Changing a minibinder against an Oxalobacteraceae head decoration protein

The target is a head decoration protein from Oxalobacteraceae, or possibly one domain of it: MTDYTKAAARADASLRRKGGLVTLRRETQPDYDPGTGGPVPGTGGQADYIGTGVKLNYNQDDIDGTLIKQGDQQLLLSPLQRDGTKMPTPSTSDTVLIGAKAYTIADVINLEPTDVALLYTLQLRGV

The starting binder is: ERRYRVDVRRSREGGRIHVQITIRDEEGEVPVTFEFRVSDEQRADILEDFVRTGDIEDLAEAPEDPRNIINLLRLLFRQVVNQ

Backbone model:
Amino acid sequence: MTDYTKAAARADASLRRKGGLVTLRRETQPDYDPGTGGPVPGTGGQADYIGTGVKLNYNQDDIDGTLIKQGDQQLLLSPLQRDGTKMPTPSTSDTVLIGAKAYTIADVINLEPTDVALLYTLQLRGV
Amino acid sequence: ERRYRVDVRRSREGGRIHVQITIRDEEGEVPVTFEFRVSDEQRADILEDFVRTGDIEDLAEAPEDPRNIINLLRLLFRQVVNQ
């Protein structure tokens, strides 16, 4: 039985040595209250998940104008947050913050051969 | 107790970097070689660092198995390497 927890730790350690801070920002819609016809106070909001990653340029040969566009960048994102807890699986509705710049996510590849994520590969696009 | 050795070689090839990773069993088995073509030194450094982190045995077992960690590395670097 292969335990990929050690492989996830291997990926995280490498990204910590080679990369820098990356924030995954997730927006949650407030709950709906049918009694008032509006949002339930105190629900919804913004969550930041702080982890580690390496932002890379795509090879010009890979830019085909359809799936990967000029200016897109790839992010190799650790499966762990900086505090060691699981980085939530990114979705295309999340925002990535690196330094002072924000990016949308055009695609996510989750390398998860079992139920343990080893790496997230994100296709980033400038806002 | 089996001992493995990893050799990593780099060469430039038409504006790309060819990375050759050879895993050798010190007890005389035929070495297993994996080849990657990456677009820059940063990708080569990340690949080498990942290969050198942790237990070498994880890299050497069942190299033809699609769940083998080398084949997983190919998936991981598919979009950053040319092959």
């Amino acid at each position: 039985m292969t335990d990929y927890t050690k492989a996830a730790a291997r990926a995280d350690a490498s990204l910590r040595r080679k990369g820098g801070l990356v924030t995954l920002r997730r927006e949650t819609q407030p709950d709906y209250d049918p009694g008032t016809g509006g949002p339930v106070p105190g629900t919804g909001g913004q969550a930041d998940y702080i982890g580690t990653g390496v932002k890379l340029n795509y090879n010009q040969d890979d830019i085909d104008g359809t799936l990967i566009k000029q200016g897109d960048q790839q992010l190799l994102l650790s499966p762990l947050q900086r505090d060691g807890t699981k980085m939530p699986t990114p979705s295309t509705s999340d925002t990535v913050l690196i330094g002072a710049k924000a990016y949308t996510i055009a695609d996510v590849i989750n390398l998860e051969p079992t139920d343990v994520a080893l790496l997230y590969t994100l296709q980033l696009r400038g806002v | 107790e089996r001992r493995y050795r990893v050799d990593v070689r780099r060469s430039r090839e038409g504006g790309r970097i060819h990375v050759q990773i050879t895993i050798r069993d010190e007890e005389g088995e035929v070495p297993v070689t994996f080849e990657f073509r990456v677009s820059d030194e940063q990708r080569a450094d990340i690949l080498e660092d990942f290969v050198r982190t942790g237990d070498i045995e994880d890299l050497a077992e069942a190299p033809e198995d699609p769940r083998n960690i080398i084949n997983l590395l190919r998936l991981l670097f598919r979009q950053v390497v040319n092959q």

Every structure and binding outcome here is a computer prediction, not a measurement.

We begin in the binder's first helix, where I46 rests against the target's K18 and V54. Does I46→A tend to improve or spoil binding? It is predicted to spoil it badly. The variant has no reliable placement, probably because alanine is too short to fill the space between those residues.

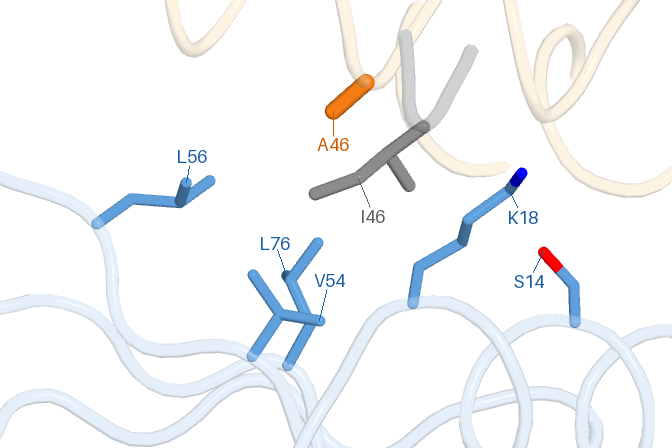
I46→A near target K18, V54 and L56, with the old side chain gray, the new one orange and the target's residues blue. In every panel, a dashed line is a polar contact in that particular model; some don't hold up in repeat predictions, and the text doesn't count them.

Binder D49 hydrogen-bonds to target S14, touches K18 and forms a salt bridge with R17. F50 lies against target R10 and A11, while F77 has no lasting contact. What do D49→G, F50→K and F77→Y together do to affinity? They lower it sharply in the model, leaving the binding geometry uncertain. Trading an acid for a base beside a positive surface may hurt, but no single swap can be blamed.

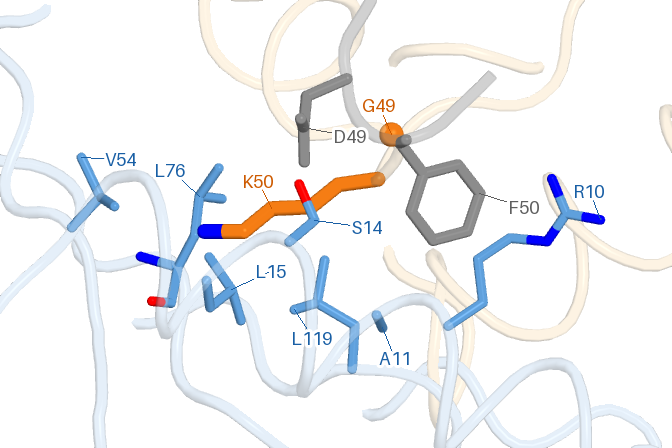
D49→G and F50→K overlaid on the parent's pose, near target R10, A11 and S14.

Binder D45 only grazes target K18. Is D45→Y good or bad for binding? Bad, by prediction, and no clear binding mode emerges. Even a loosely placed acid may help beside a lysine.

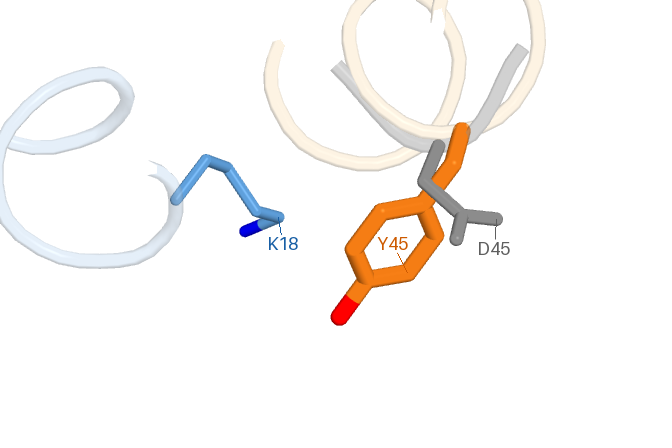
D45→Y beside target K18.

Binder R43 leans on target L56 and hydrogen-bonds to the backbone of N57. Is the R43→E variant stronger or weaker than the parent sequence, our best so far? Much weaker, the model says, and it cannot be docked with certainty. Glutamate is shorter and cannot donate a hydrogen bond, so it likely fails at both jobs.

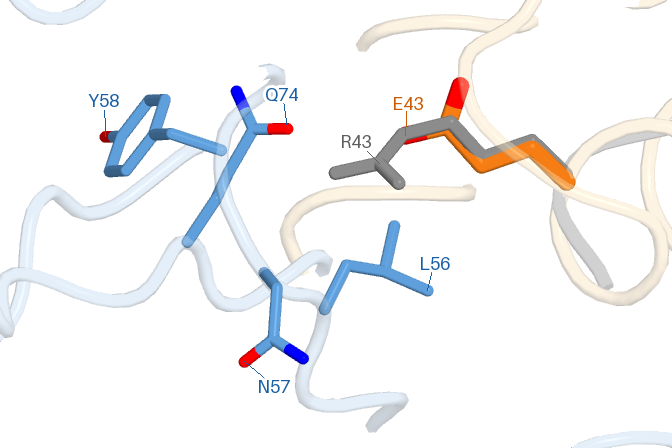
R43→E overlaid on the parent's pose, near target L56, N57 and Q74.

In the binder's second helix, D58 forms a salt bridge with target R10. Does D58→E cost us anything? Predicted binding roughly holds, and without a gain we keep aspartate. The glutamate leaves R10 and just brushes target T2, while the backbones of binder F50 and V51 lose their bonds to R10. Those particular links seem dispensable.

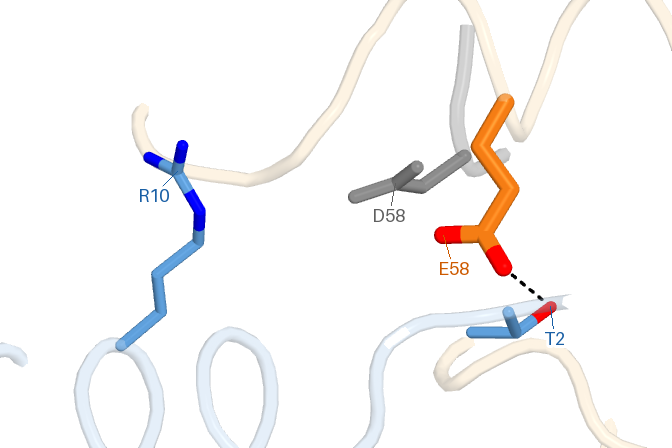
D58→E with target T2 and R10.

Return to binder D49, beside target S14, R17 and K18. Binder V51 bonds to target R10 through its backbone, and Q79 touches target I109. Will D49→Y, V51→T and Q79→W help or harm? Together they do great harm to predicted binding, and no dependable complex forms. Losing the acid is one possible cause among several.

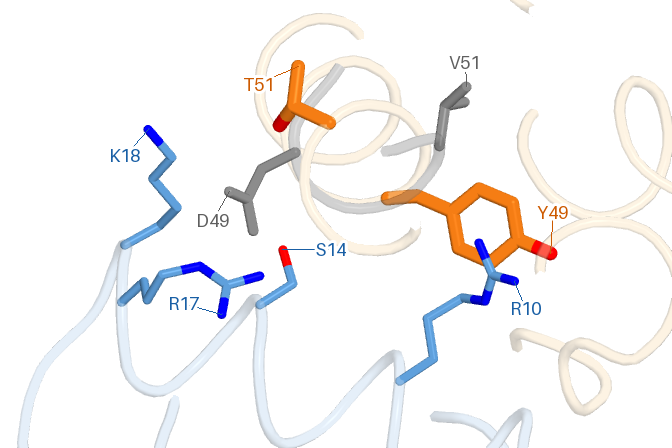
D49→Y and V51→T overlaid on the parent's pose, near target R10, S14, R17 and K18.

Now take D49→W alone, with the same target partners at stake. What happens to affinity? The computed affinity falls steeply, and the binder's position is unresolved. Every variant lacking D49 has fared very poorly, which suggests that target S14, R17 and K18 suit a small acid.

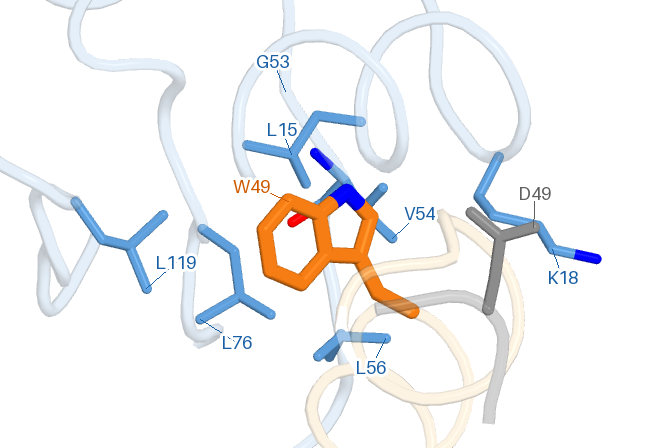
D49→W overlaid on the parent's pose, near target L15, K18 and V54.

In the binder's third helix, L75 sits against target L111. Good or bad, L75→Y? Bad for predicted binding, with no trustworthy placement. A rigid ring with a polar tip may fit this greasy spot poorly.

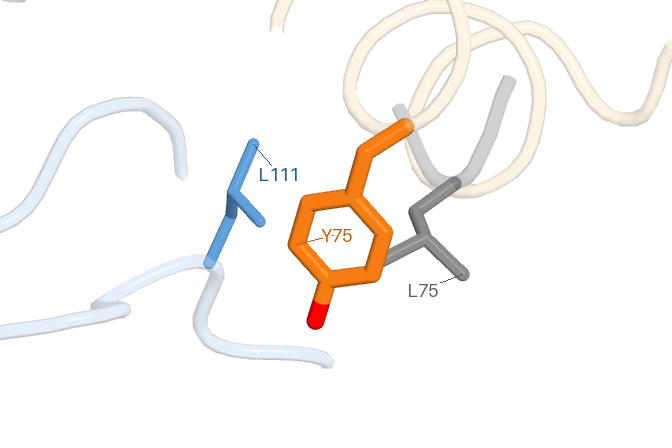
L75→Y beside target L111.

Does L75→M, at that same contact with target L111, make a stronger or weaker binder? A stronger one, as modelled, and it becomes the parent sequence. Methionine keeps the contact, and binder Q79 gains a hydrogen bond to target T121. A flexible nonpolar chain may let the helix settle better than leucine or tyrosine does.

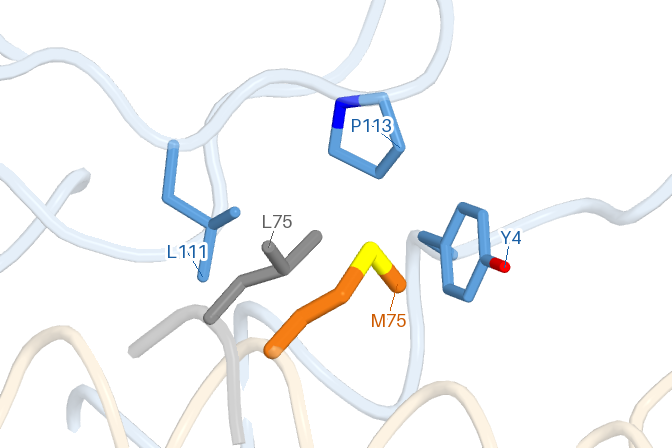
L75→M near target Y4, L111 and P113, with the old binder overlaid on the new pose.

Binder G54 and I56 skim target R10, and the backbone of D55 hydrogen-bonds to it. Is there a price for G54→N, D55→E and I56→V together? Yes, binding is expected to drop. N54 bonds to R10, but E55 and V56 make no lasting contact, and binder F50, V51 and T53 lose their backbone bonds to it. The rearrangement may outweigh the new bond, though we cannot separate the swaps.

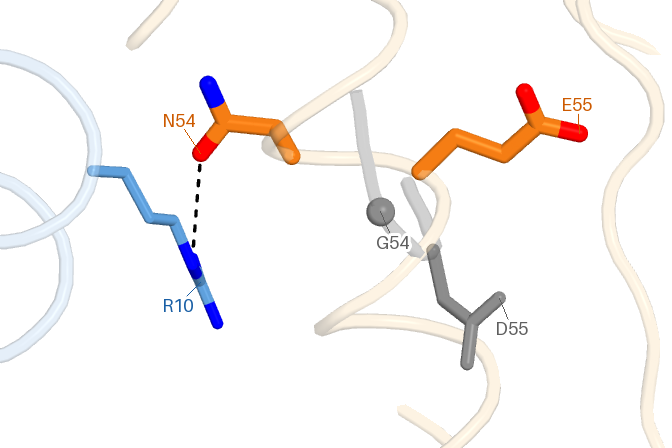
G54→N and D55→E around target R10, with the old binder overlaid on the new pose.

Binder T53 hydrogen-bonds to target R17 and, through its backbone, to R10. Does T53→E tend to improve or spoil binding? It improves predicted binding, so we carry it forward. E53 keeps the backbone bond and lies along R17 without the old hydrogen bond. Binder Q79 moves off target I109 and bonds to the backbone of L119. Negative charge near these arginines plausibly helps, though no salt bridge appears at this step.

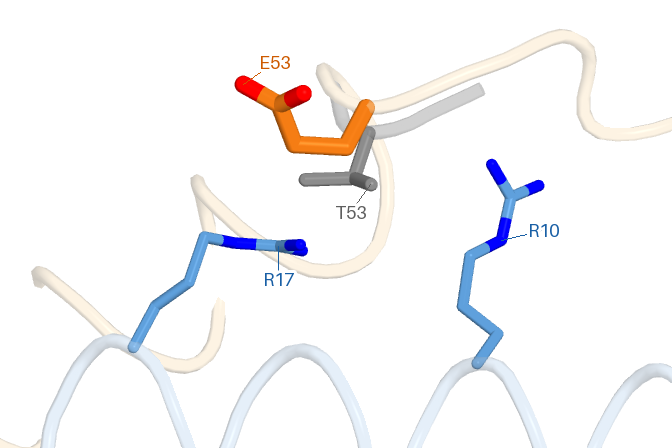
T53→E with target R10 and R17.

Binder L59, in the second helix, presses against target A7 and R10 and shares a backbone hydrogen bond with A7. What does L59→N do to affinity? It lowers it greatly in the prediction, and the docking becomes doubtful. A polar amide is probably a poor cover for this part of the target's helix.

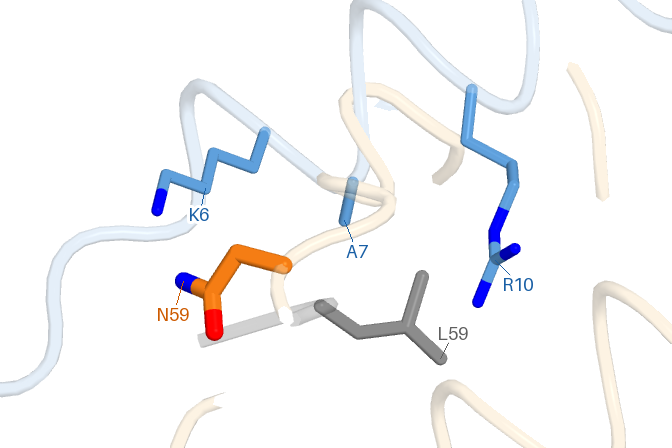
L59→N overlaid on the parent's pose, near target K6, A7 and R10.

Binder D45 now touches target K18, F50 covers R10 and A11, and N82 hydrogen-bonds to target Q74. Are D45→K, F50→D and N82→L good or bad? Very bad in combination, the model says, with no settled placement. Repulsion from K18, a buried charge at position 50 or the lost bond could each contribute.

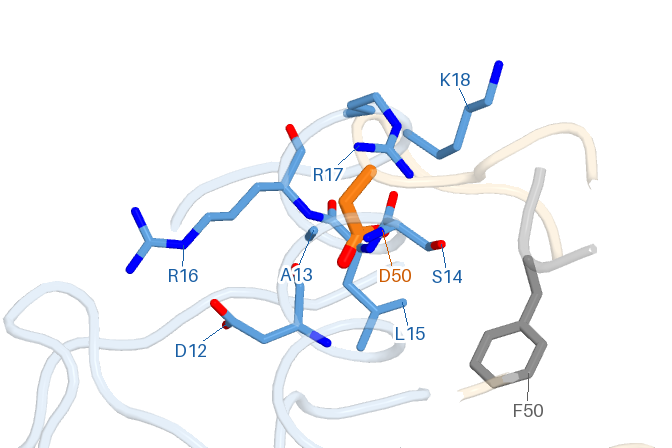
F50→D overlaid on the parent's pose, near target S14, L15, R17 and K18.

Binder N68, in the third helix, has only slight contact with target T2 and Y4. Is the N68→L variant stronger or weaker than the parent sequence? Far weaker, by prediction. The leucine finds no steady partner on the target, and the contacts do not explain so large a loss.

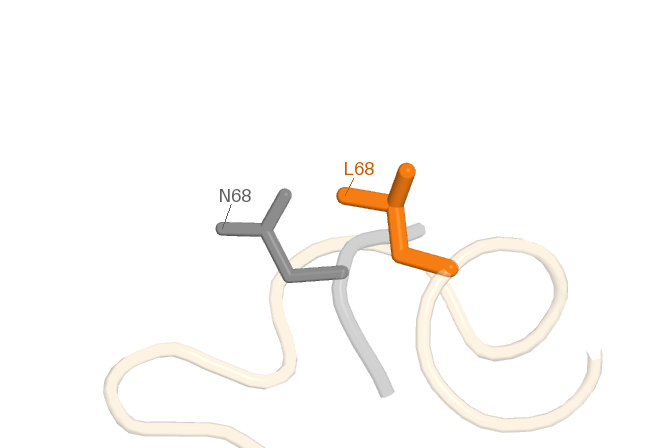
N68→L with the old binder overlaid on the new pose, and no target residue close enough to draw.

In a binder loop, S39 hydrogen-bonds to target N59. Does S39→K cost us anything? Yes, a great deal of predicted binding. Lysine touches N59 and forms a salt bridge with target D62, but the serine's bond goes, as does the one from binder Q79 to target L119. The long side chain may shift the binder, and a new salt bridge alone guarantees nothing.

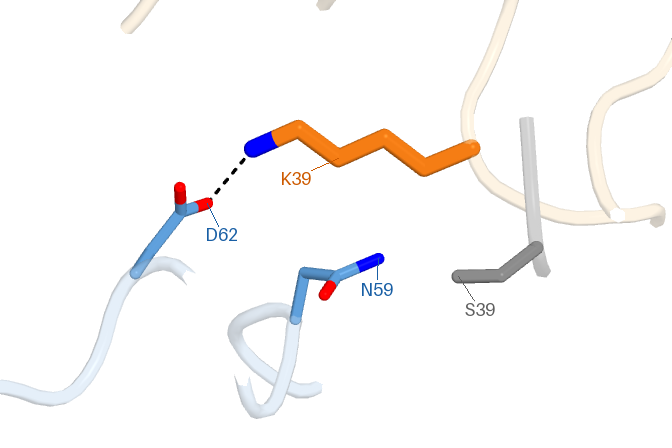
S39→K with target N59 and D62.

Binder F50 still covers target R10 and A11, the backbone of G54 bonds to R10, and E57 has no regular partner. Do F50→M, G54→Q and E57→Q tend to improve or spoil binding? They improve it in the model, and all join the parent sequence. M50 nestles against target A11, S14 and L15. Q54 lies against target A7 and R10 and bonds to the backbone of A7, while Q57 stays unengaged. Binder I46 also reaches target L56, and E53 reaches R10 and A13. A closer fit along the target's helix is a likely reason, but the credit belongs to the set.

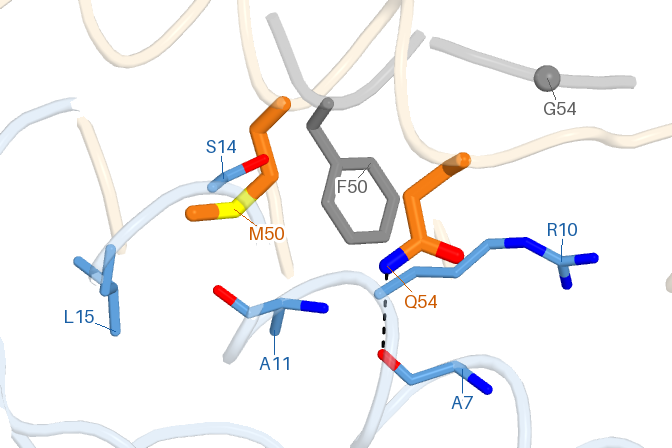
F50→M and G54→Q with target A7, R10, A11, S14 and L15.

Binder I69, in the third helix, rests on target D3. What does I69→L do to affinity? It lowers the predicted affinity, so we keep isoleucine. Leucine loses the contact, binder E53 loses the salt bridge it now makes with target R17, and binder R52 comes near that same positive residue. Moving a side-chain branch apparently alters how the whole binder sits.

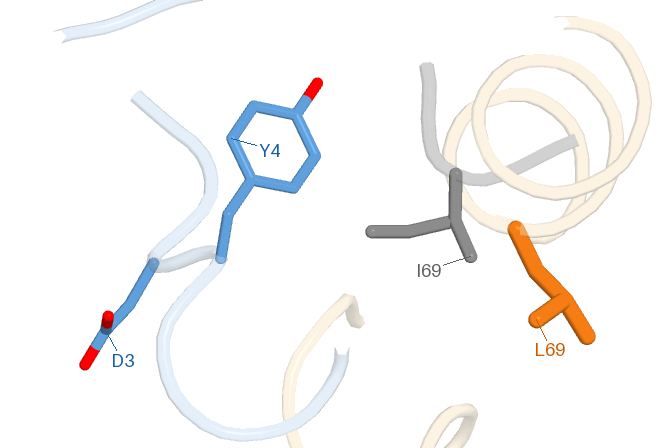
I69→L near target D3 and Y4.

The best design carries F50→M, T53→E, G54→Q, E57→Q and L75→M, and is predicted to bind far better than the start, with a confidently modelled interface: ERRYRVDVRRSREGGRIHVQITIRDEEGEVPVTFEFRVSDEQRADILEDMVREQDIQDLAEAPEDPRNIINLLRMLFRQVVNQ

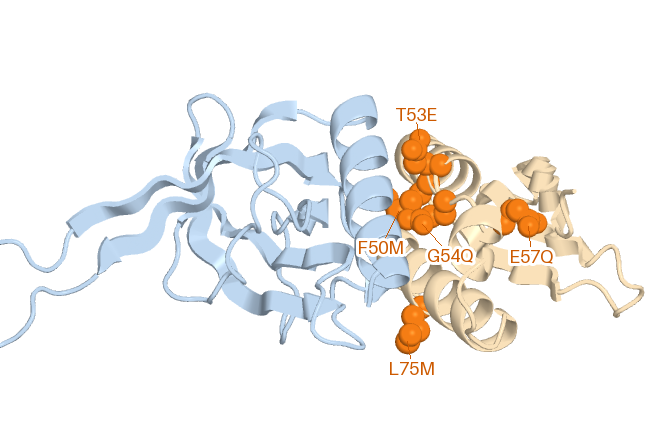
The whole final complex, with the target pale blue, the binder pale orange and the side chains that differ from the start as orange spheres.

So what does this target want? Along its positive helix, the predictions favor binder acids: D49 and E53 by target R17, D45 near K18, and D58 by K6 and R10, where glutamate does about as well. They favor nonpolar side chains close by, with I46 against target K18, V54, L56 and L76, and L59 over A7. M50 and Q54 fit this helix too, although their benefit is seen only together with Q57.

On the target's sheet, the predictions favor flexible M75 against L111 and P113, flanked by binder L72 and L76. Polar partners complete the interface, with binder R43 bonding to target N57 and Q74, and Q79 to T121. They also favor leaving binder S39, N68 and I69 alone. The changes to avoid are shrinking I46, reversing the charge of R43, making L59 polar, and putting aromatic rings at binder positions 45, 49 or 75.